Biochemist: This site is crowded with tyrosines, along with tryptophan, phenylalanine and a few basic residues. A binder has to cover greasy aromatic faces without stranding the polar hydroxyls and charges among them. The target is an Ariadne domain-containing protein from Acariformes, possibly a single domain of it, and the starting binder is a 71-residue minibinder.
Target sequence: MNAREALKKYLFYYERWENHARSLRLEAQTLEQIKTRIHEKVMSNKGTWIDWQYLLDAASLLAKCRYTLQYTYPYAYYMESSRKQLFEYQQAQLEAEIENLSWKIERAETTDRGELENQMDIAEKRRSTLLKDFLSS
Starting binder: QSKKKAKVVKKVVKKILKALDGLSPFSDPSEQIEVPVSIVEEDIDDSEDEEDKEVLISLLFFFLFFPKLKQ

Backbone model:
């Protein structure tokens, strides 16, 4: 592999790692907004902290899914070509569930709690599947 | 060669993910970069194999390259 091809390969995986790092930073801001909204609801007697905890759990899982996926990209850079297609399919599946979870969290006011919790279960299962494939290879 | 490099990276990524799972997802964003960097630096210092060191140094470029691209 010549130097130009090596750089293109590096940048392909670096950009994906970096995109998730950026998303994590942005989602940390969303989390702070969620904390503020929960505080306002509790102070105005619209439930207790326990009633709203599921939003914090959702944001926590989103972050965990993101950095799990994020750090698989440096590993994928070094993977053999024969295994890379299946692994990258698993990465894409988790990414889709991350984006769906992110979308539902941003719209928590109009998203049914059961629907959000179901998406959390789906995302966690995809994260676990990716990790099992990662650890076994 | 590439199987050996992938195995080295896999081991350190496993350490990184375990360490990040131990942090609060609400912790300071700087810790999310400092912890992975620290783990890789420790593995570089502990490594007896020059090829392993080269792979780990290359991995640090993922974590540190971002600030340089912004300049």
């Amino acid at each position: 592999m010549n130097a130009r091809e090596a750089l293109k390969k590096y940048l392909f995986y670096y950009e994906r790692w970096e995109n998730h790092a950026r998303s994590l930073r942005l989602e940390a801001q969303t989390l702070e907004q969620i904390k503020t909204r929960i505080h306002e609801k509790v102070m105005s007697n619209k439930g207790t902290w326990i009633d709203w905890q599921y939003l914090l759990d959702a944001a926590s899982l989103l972050a965990k899914c993101r950095y799990t996926l994020q750090y698989t990209y440096p590993y994928a850079y070094y993977m053999e070509s024969s295994r890379k297609q299946l692994f990258e399919y698993q990465q894409a599946q988790l990414e889709a569930e991350i984006e769906n979870l992110s979308w539902k969290i941003e719209r928590a006011e109009t998203t049914d709690r059961g629907e959000l919790e179901n998406q959390m279960d789906i995302a966690e299962k995809r994260r676990s599947t990716l990790l099992k494939d990662f650890l076994s290879s | 060669q590439s199987k050996k490099k992938a195995k080295v990276v896999k081991k350190v990524v496993k350490k990184i993910l375990k360490a990040l799972d131990g942090l609060s997802p609400f912790s300071d964003p700087s810790e999310q970069i400092e912890v992975p960097v620290s783990i890789v630096e420790e593995d570089i210092d502990d490594s007896e194999d020059e090829e392993d060191k080269e792979v780990l140094i290359s991995l640090l470029f993922f974590f540190l390259f971002f600030p340089k691209l912004k300049q």

Structural biologist: One caution first: every structure and every ranking here is computed from a modeled interface, and none is a measurement. In the starting model, the binder's first and third helices make most of the contacts.

Biochemist: Begin in helix 1 with p.Lys5Met. The binder's Lys5 lies against the target's Tyr78. Can an uncharged side chain of similar length replace it?

Structural biologist: The mutation is strongly disfavored by the calculation, and the starting design remains the incumbent. The model no longer places the binder with confidence, so Met5 has no contacts worth reading. Methionine keeps the bulk but loses the positive charge, which may be what matters beside an electron-rich tyrosine ring.

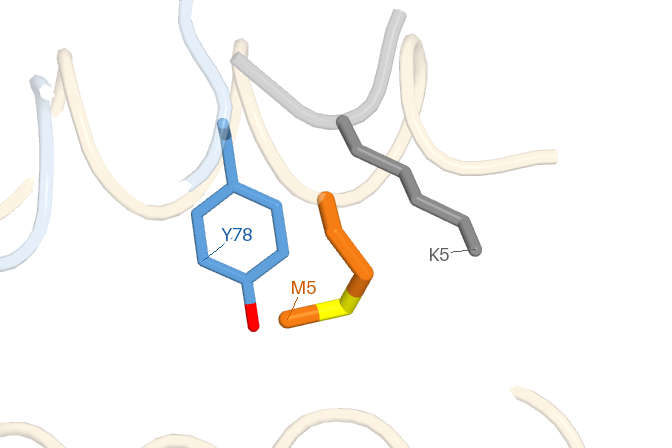
Close-up of p.Lys5Met, with the old side chain in gray, the new one in orange and the target's Tyr78 in blue. In every panel, a dashed line is a polar contact in that particular model; the text goes by what most predictions agree on, which may be fewer bonds.

Biochemist: The next candidate pairs p.Val9Ala in helix 1 with p.Ser58Lys in helix 3. Val9 packs against the target's Tyr75 and Tyr78, while Ser58 hydrogen-bonds to Tyr78.

Structural biologist: That pair ranks far lower in the prediction, so the incumbent stands. Again no reliable placement survives. Alanine offers less surface to the two tyrosines, and lysine is a much bulkier, charged replacement for serine. Either could be responsible; the pair alone can't say.

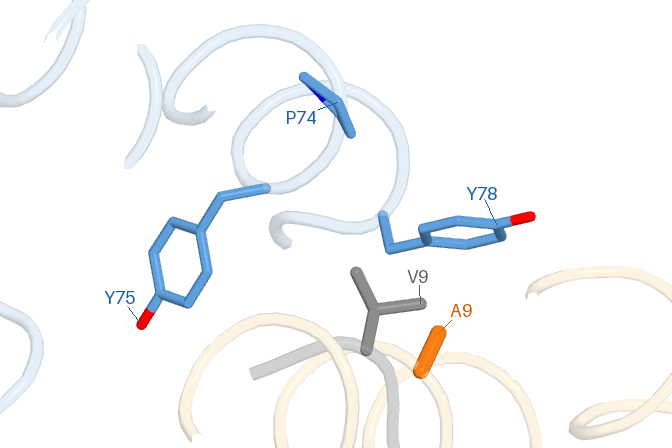
Close-up of p.Val9Ala, with the target's Pro74, Tyr75 and Tyr78.

Biochemist: Now a single mutation in helix 3, p.Phe63Ala. The binder's Phe63 packs against the target's Trp17 and Tyr71.

Structural biologist: The calculation disfavors it heavily, and the incumbent is unchanged. The predicted interface loses its definition. Since nothing else changes, the loss belongs to this position: alanine is probably too small to replace an aromatic ring between Trp17 and Tyr71.

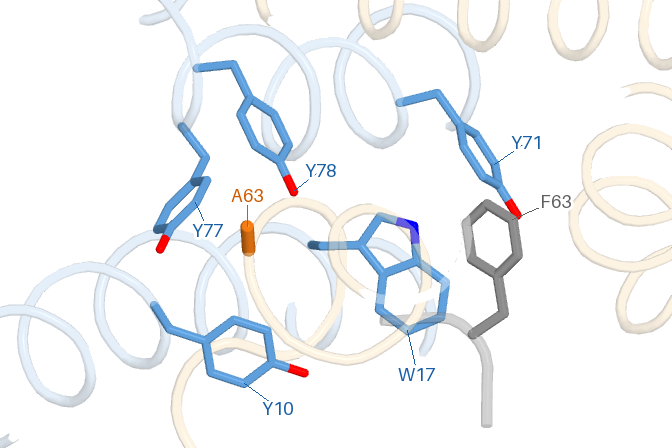
Close-up of p.Phe63Ala, the variant laid onto the earlier design's pose, with the target's Tyr10, Trp17, Tyr71, Tyr77 and Tyr78.

Biochemist: What about p.Pro36Ala in helix 2? The binder's Pro36 rests on the target's Tyr71.

Structural biologist: This candidate ranks higher by a plain margin and becomes the incumbent. Ala36 still touches Tyr71. Elsewhere, the binder's Phe62 gains packing on the target's Tyr77, while Leu17 lets go of Tyr71. One contact gained and one lost don't really explain the predicted improvement.

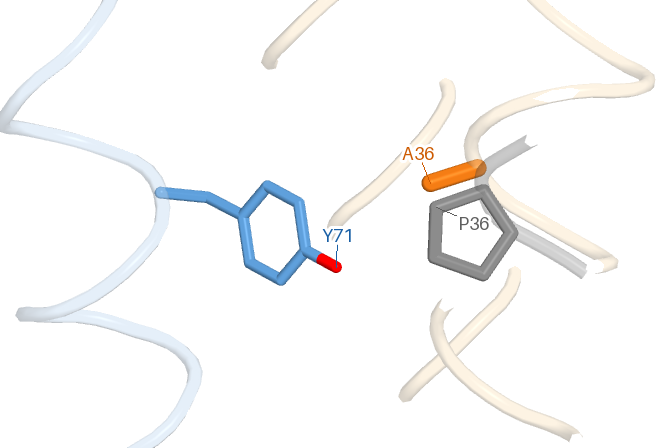
Close-up of p.Pro36Ala, with the target's Tyr71.

Biochemist: With Ala36 in place, consider p.Leu20Phe in helix 1. Leu20 packs on the target's Tyr67 and Tyr71, and its backbone hydrogen-bonds to Tyr67.

Structural biologist: It ranks level with the incumbent, so it isn't carried forward. Phe20 still packs on both tyrosines, but the backbone hydrogen bond is gone, as is one from the binder's Asp21 to Tyr67. The larger aromatic surface may offset those losses.

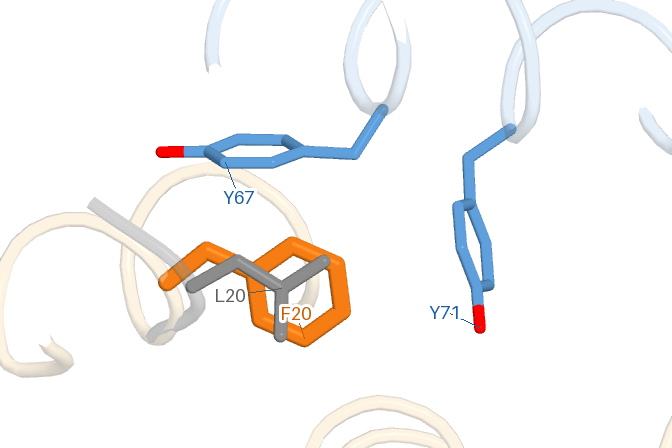
Close-up of p.Leu20Phe, with the target's Tyr67 and Tyr71.

Biochemist: Next, p.Lys10Thr in helix 1 comes with p.Phe66Tyr in the loop after helix 3. Lys10 packs on the target's Tyr75, Phe134 and Ser137, and its side chain hydrogen-bonds to Ser137 and to the backbone of Asp133. Phe66 packs on Tyr10 and Tyr14.

Structural biologist: The calculation strongly disfavors the combination, and the incumbent holds. The model gives no dependable contacts for either new residue. Threonine is shorter and uncharged, so it probably can't cover what Lys10 covers, but the tyrosine change came with it and the blame can't be divided.

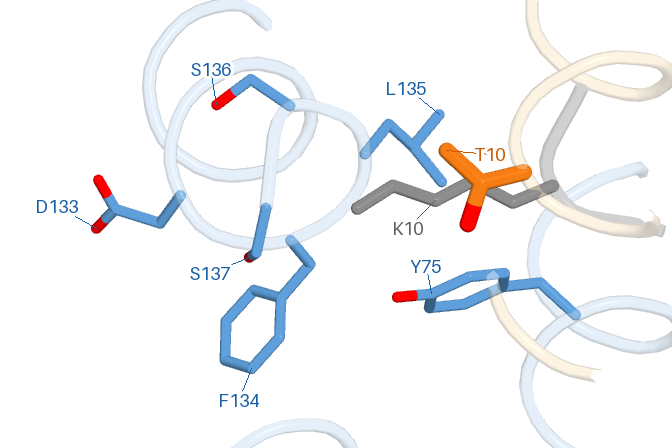
Close-up of p.Lys10Thr, with the target's Tyr75, Asp133, Phe134, Leu135, Ser136 and Ser137.

Biochemist: Then p.Leu20Phe returns, this time with p.Gln32Arg in helix 2. Leu20's contacts are as before, and Gln32 only grazes the target's Leu24, Tyr67 and Tyr71.

Structural biologist: Together they are favored by the calculation, a plain gain, and both enter the incumbent. Phe20 packs on Tyr67 and Tyr71, and Arg32 now packs on Tyr67 as well. The binder's Phe63 adds contact with Pro74, although Val13, Leu17 and Asp21 each lose a contact. Phe20 alone ranked level against the same incumbent, so Arg32 appears to make the difference, at least alongside Phe20. Its longer, positively charged side chain may suit a tyrosine face better than glutamine does.

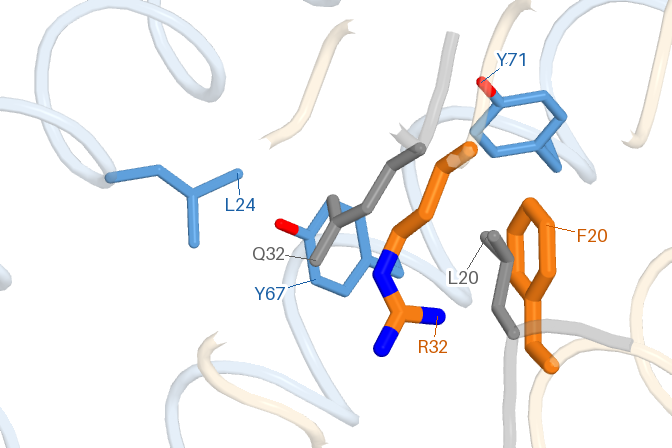
Close-up of p.Leu20Phe and p.Gln32Arg, with the target's Leu24, Tyr67 and Tyr71.

Biochemist: Another pair: p.Val9Phe in helix 1 and p.Phe62Arg in helix 3. Val9 packs on the target's Tyr75 and Tyr78. Phe62 packs on Tyr10, Tyr13, Trp17 and Pro74, and its backbone hydrogen-bonds to Tyr10.

Structural biologist: The candidate ranks far lower, leaving the incumbent in place, and the predicted pose is no longer trustworthy. Putting a charge where Phe62 meets so many hydrophobic surfaces is a likely problem. Still, Val9 was enlarged at the same time, so that remains an inference.

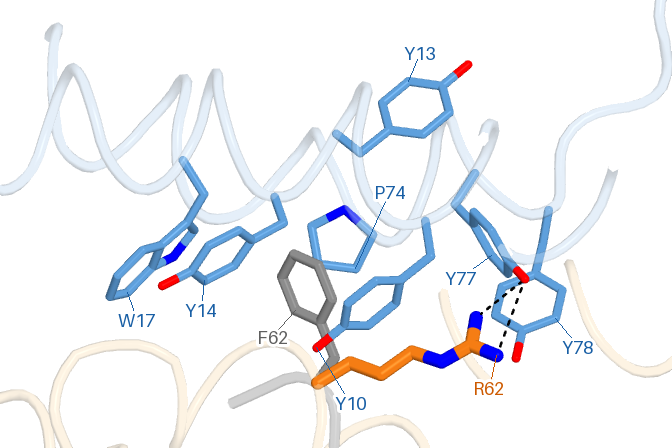
Close-up of p.Phe62Arg, with the target's Tyr10, Tyr13, Tyr14, Trp17, Pro74, Tyr77 and Tyr78.

Biochemist: What happens with p.Val13Ile in helix 1 plus p.Phe61Gly in helix 3? Val13 packs on the target's Phe134, and Phe61 has only marginal contact with Tyr10.

Structural biologist: The pair ranks higher, again plainly, and becomes the incumbent. Ile13 packs on both Tyr71 and Phe134, as its extra carbon might allow, and Gly61 hydrogen-bonds to Tyr10 through its backbone. In the helix 2 region, the binder's Asp28 forms a salt bridge with the target's Arg25, and Pro29 packs on Ala21 and Arg25. Ala36, Leu59 and Phe63 each give up a contact. Neither mutation can claim the gain alone.

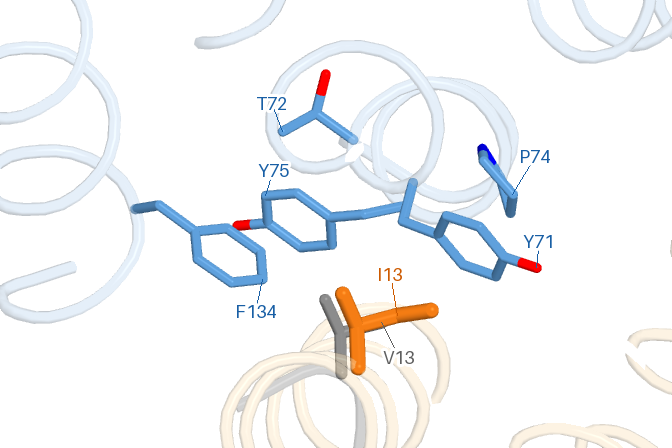
Close-up of p.Val13Ile, with the target's Tyr71, Thr72, Pro74, Tyr75 and Phe134.

Biochemist: Back to position 5, now with p.Lys5Arg. In this incumbent, Lys5 makes only light contact with the target's Tyr78.

Structural biologist: It ranks level, and the incumbent stays. Arg5 touches Tyr78 just as lightly, while the binder's Lys10 picks up packing on Ser137. Unlike methionine, arginine preserves the positive charge, which fits both results here, though the two were compared with different incumbents.

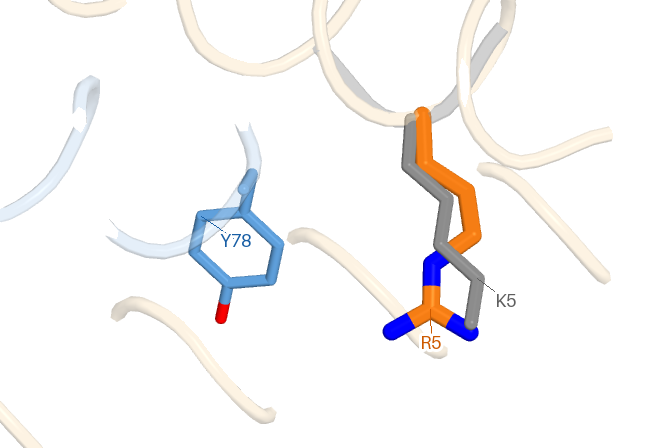
Close-up of p.Lys5Arg, with the target's Tyr78.

Biochemist: The following candidate joins p.Val12Phe in helix 1 to p.Phe66Leu in the end loop. Val12 has no steady contact with the target; Phe66 packs on Tyr10 and Tyr14.

Structural biologist: This one is disfavored by the calculation, clearly but not drastically, and the incumbent remains. Phe12 finds no steady partner and Leu66 loses both tyrosines. The binder's Val55 and Leu59 also lose their contacts with Tyr78. Leucine has no aromatic ring to offer, but the pair doesn't show which mutation costs more.

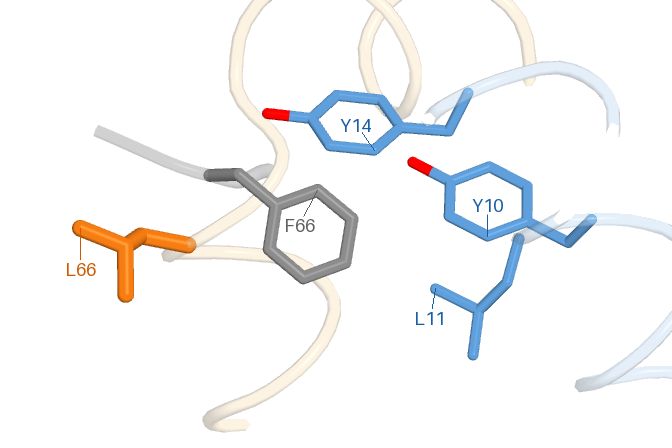
Close-up of p.Phe66Leu, with the target's Tyr10, Leu11 and Tyr14.

Biochemist: Suppose Phe20 becomes acidic: p.Phe20Asp, together with p.Asp28Ser in the loop before helix 2. Phe20 packs on the target's Tyr67 and Tyr71, and Asp28 holds a salt bridge with Arg25.

Structural biologist: The prediction puts it far below the incumbent, which is kept. Asp20 does find polar partners, a salt bridge with Lys64 and a hydrogen bond to Tyr71, but its packing on Tyr67 disappears. Ser28 has no steady contact, so the Arg25 salt bridge is lost too. New polar contacts evidently don't compensate for the combined losses, whose shares are unknown.

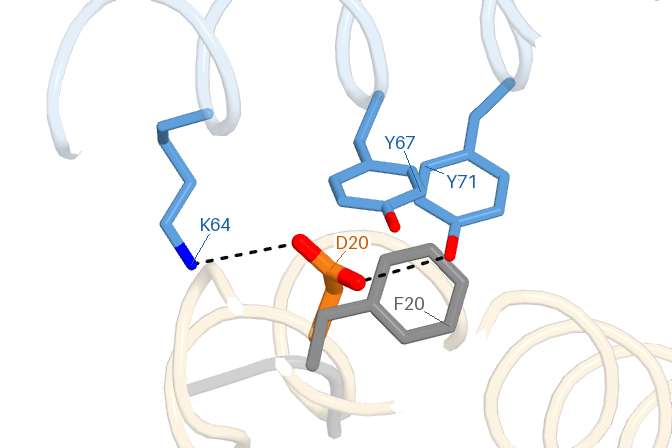
Close-up of p.Phe20Asp, with the target's Lys64, Tyr67 and Tyr71.

Biochemist: How does p.Lys14Gln in helix 1 fare with p.Glu54Ile in helix 3? Lys14 packs on the target's Phe134 and Leu135, while Glu54 has no steady contact.

Structural biologist: There is no real change in rank, so neither is adopted. Gln14 keeps Leu135 and hydrogen-bonds to its backbone, but drops Phe134. Ile54 still touches nothing steadily. Lys10 and Ile13 also lose Phe134, while Lys10 gains Leu135 and Leu17 gains Thr68. Glutamine's polar side chain can still hydrogen-bond, which may help to balance the lost packing.

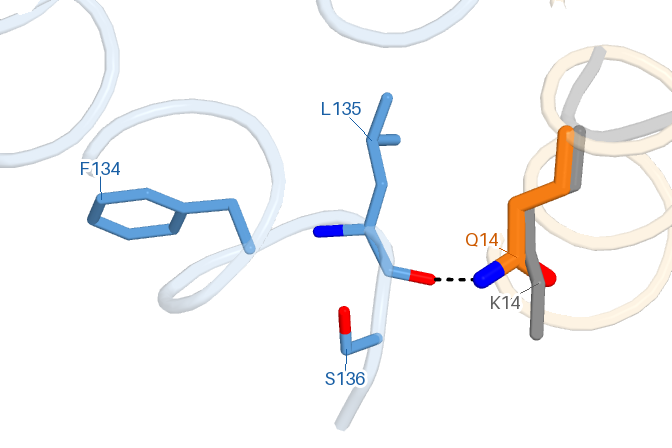
Close-up of p.Lys14Gln, with the target's Phe134, Leu135 and Ser136.

Biochemist: And p.Lys10Arg by itself? Lys10 packs on the target's Tyr75 and Phe134 and hydrogen-bonds to the backbone of Ser137, but sits near the like-charged Arg83.

Structural biologist: It ranks level with the incumbent and is not carried forward. Arg10 retains the packing on Tyr75 and Phe134, though the hydrogen bond is missing from the model. Another long, positively charged side chain seems an acceptable substitute.

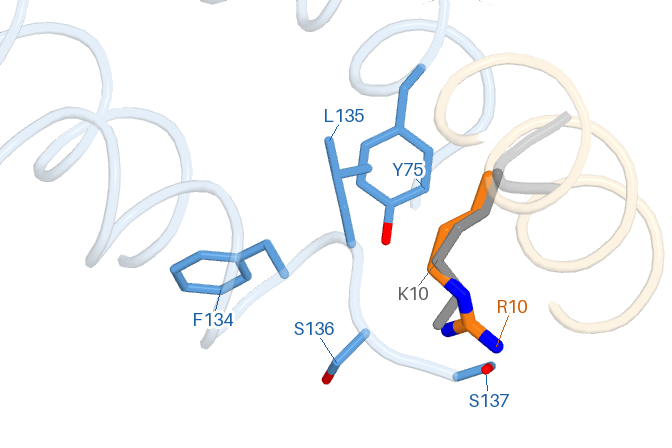
Close-up of p.Lys10Arg, with the target's Tyr75, Phe134, Leu135, Ser136 and Ser137.

Biochemist: Now add p.Val9Ala to that same p.Lys10Arg. Val9 packs on the target's Tyr75 and Tyr78; Lys10's contacts are those just described.

Structural biologist: The double mutant ranks lower, a plain loss, and the incumbent persists. Ala9 keeps Tyr78 but gives up Tyr75. Arg10 does hydrogen-bond to the backbone of Ser137 this time, and Leu17 and Leu59 gain packing, though Leu59 loses its backbone hydrogen bond to Tyr78. Because Arg10 alone ranked level, the predicted cost points to Ala9, probably through its smaller surface.

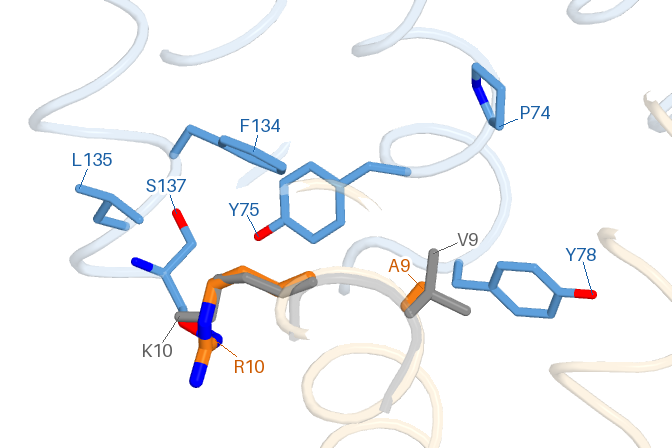
Close-up of p.Val9Ala and p.Lys10Arg, with the target's Pro74, Tyr75, Tyr78, Phe134, Leu135 and Ser137.

Biochemist: At the far end, p.Phe65Ile in helix 3 is combined with p.Phe66Leu. Phe65 packs on the target's Tyr10, and Phe66 on Tyr10 and Tyr14.

Structural biologist: The calculation sees no meaningful difference, and the incumbent stays. Ile65 packs on both Tyr10 and Tyr14, while Leu66 only skims Tyr14 and Glu18. Ile65's hydrophobic contact with Tyr14 may make up for what Leu66 gives away.

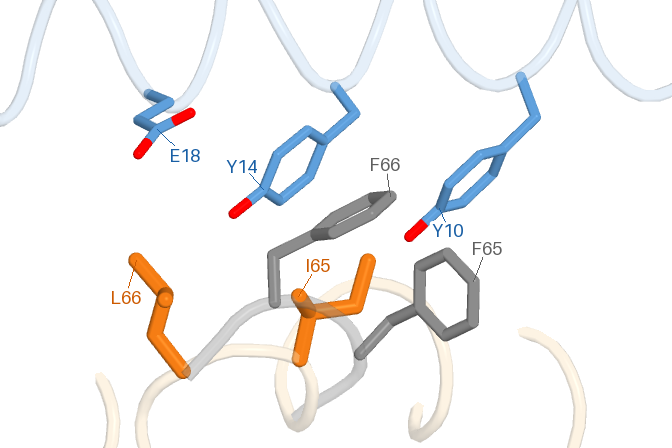
Close-up of p.Phe65Ile and p.Phe66Leu, the old binder laid onto the new pose, with the target's Tyr10, Tyr14 and Glu18.

Biochemist: One more pairing has p.Gly61Met in helix 3 and p.Phe66Met in the loop. Gly61 hydrogen-bonds to the target's Tyr10 through its backbone; Phe66 packs on Tyr10 and Tyr14.

Structural biologist: It is on a par with the incumbent, so nothing changes hands. Met61 barely reaches Tyr10 and loses the hydrogen bond, and Leu59 loses its own to Tyr78. Met66 packs on Tyr14 and Trp17, so a flexible hydrophobic side chain may be serviceable there.

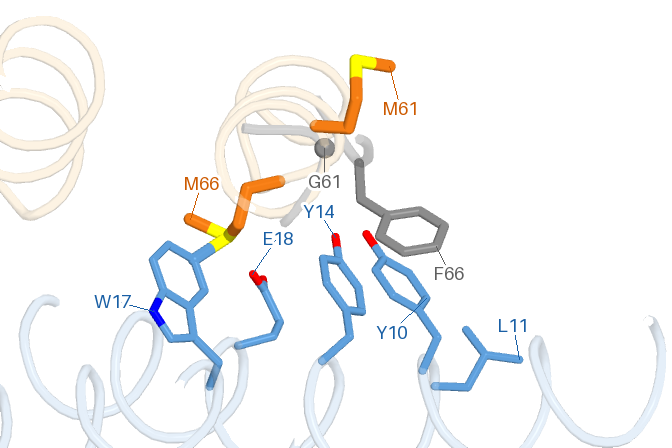
Close-up of p.Gly61Met and p.Phe66Met, with the target's Tyr10, Leu11, Tyr14, Trp17 and Glu18.

Biochemist: Which design is the overall best, then?

Structural biologist: The incumbent carrying Ile13, Phe20, Arg32, Ala36 and Gly61. It ranks far higher than the start, with a confidently modeled interface, though whether it binds is untested.
Final binder: QSKKKAKVVKKVIKKILKAFDGLSPFSDPSERIEVAVSIVEEDIDDSEDEEDKEVLISLLGFFLFFPKLKQ

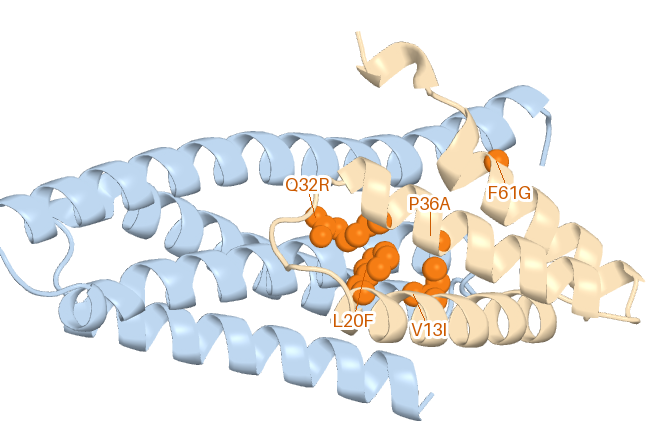
The whole final complex, with the target in pale blue, the binder in pale orange and the side chains that differ from the start as orange spheres.

Biochemist: So what does this target want from a binder?

Structural biologist: The predictions favor broad hydrophobic cover over the tyrosines, with positive charge at chosen edges. Phe63 is the clearest anchor: it needs bulk against Trp17 and Tyr71, and alanine fails there. Phe62 makes the widest aromatic contact, and arginine looks unsuitable, though it was tried only alongside another mutation. Val9 should not shrink to alanine.

Biochemist: And along the rest of helix 1?

Structural biologist: Position 5 favors lysine or arginine over methionine. Position 10 accepts either basic residue; threonine looks poor, but only in a pair. Position 20 takes leucine or phenylalanine, while aspartate is suspect, again from a pair. Ile13 belongs to a favored pair with Gly61, so its own share is unknown. In helix 2, Arg32 is favored beside Phe20, and Ala36 is favored over proline.

Biochemist: Where is there freedom, and what should a designer avoid?

Structural biologist: Position 66 tolerates leucine or methionine in some pairings, and position 14 tolerates glutamine in the one tried. Avoid trimming the side chains that cover Trp17, Tyr71, Tyr75 and Tyr78. Be wary, too, of trading hydrophobic packing for a new charge: Asp20 gained a salt bridge, and its candidate still ranked far lower.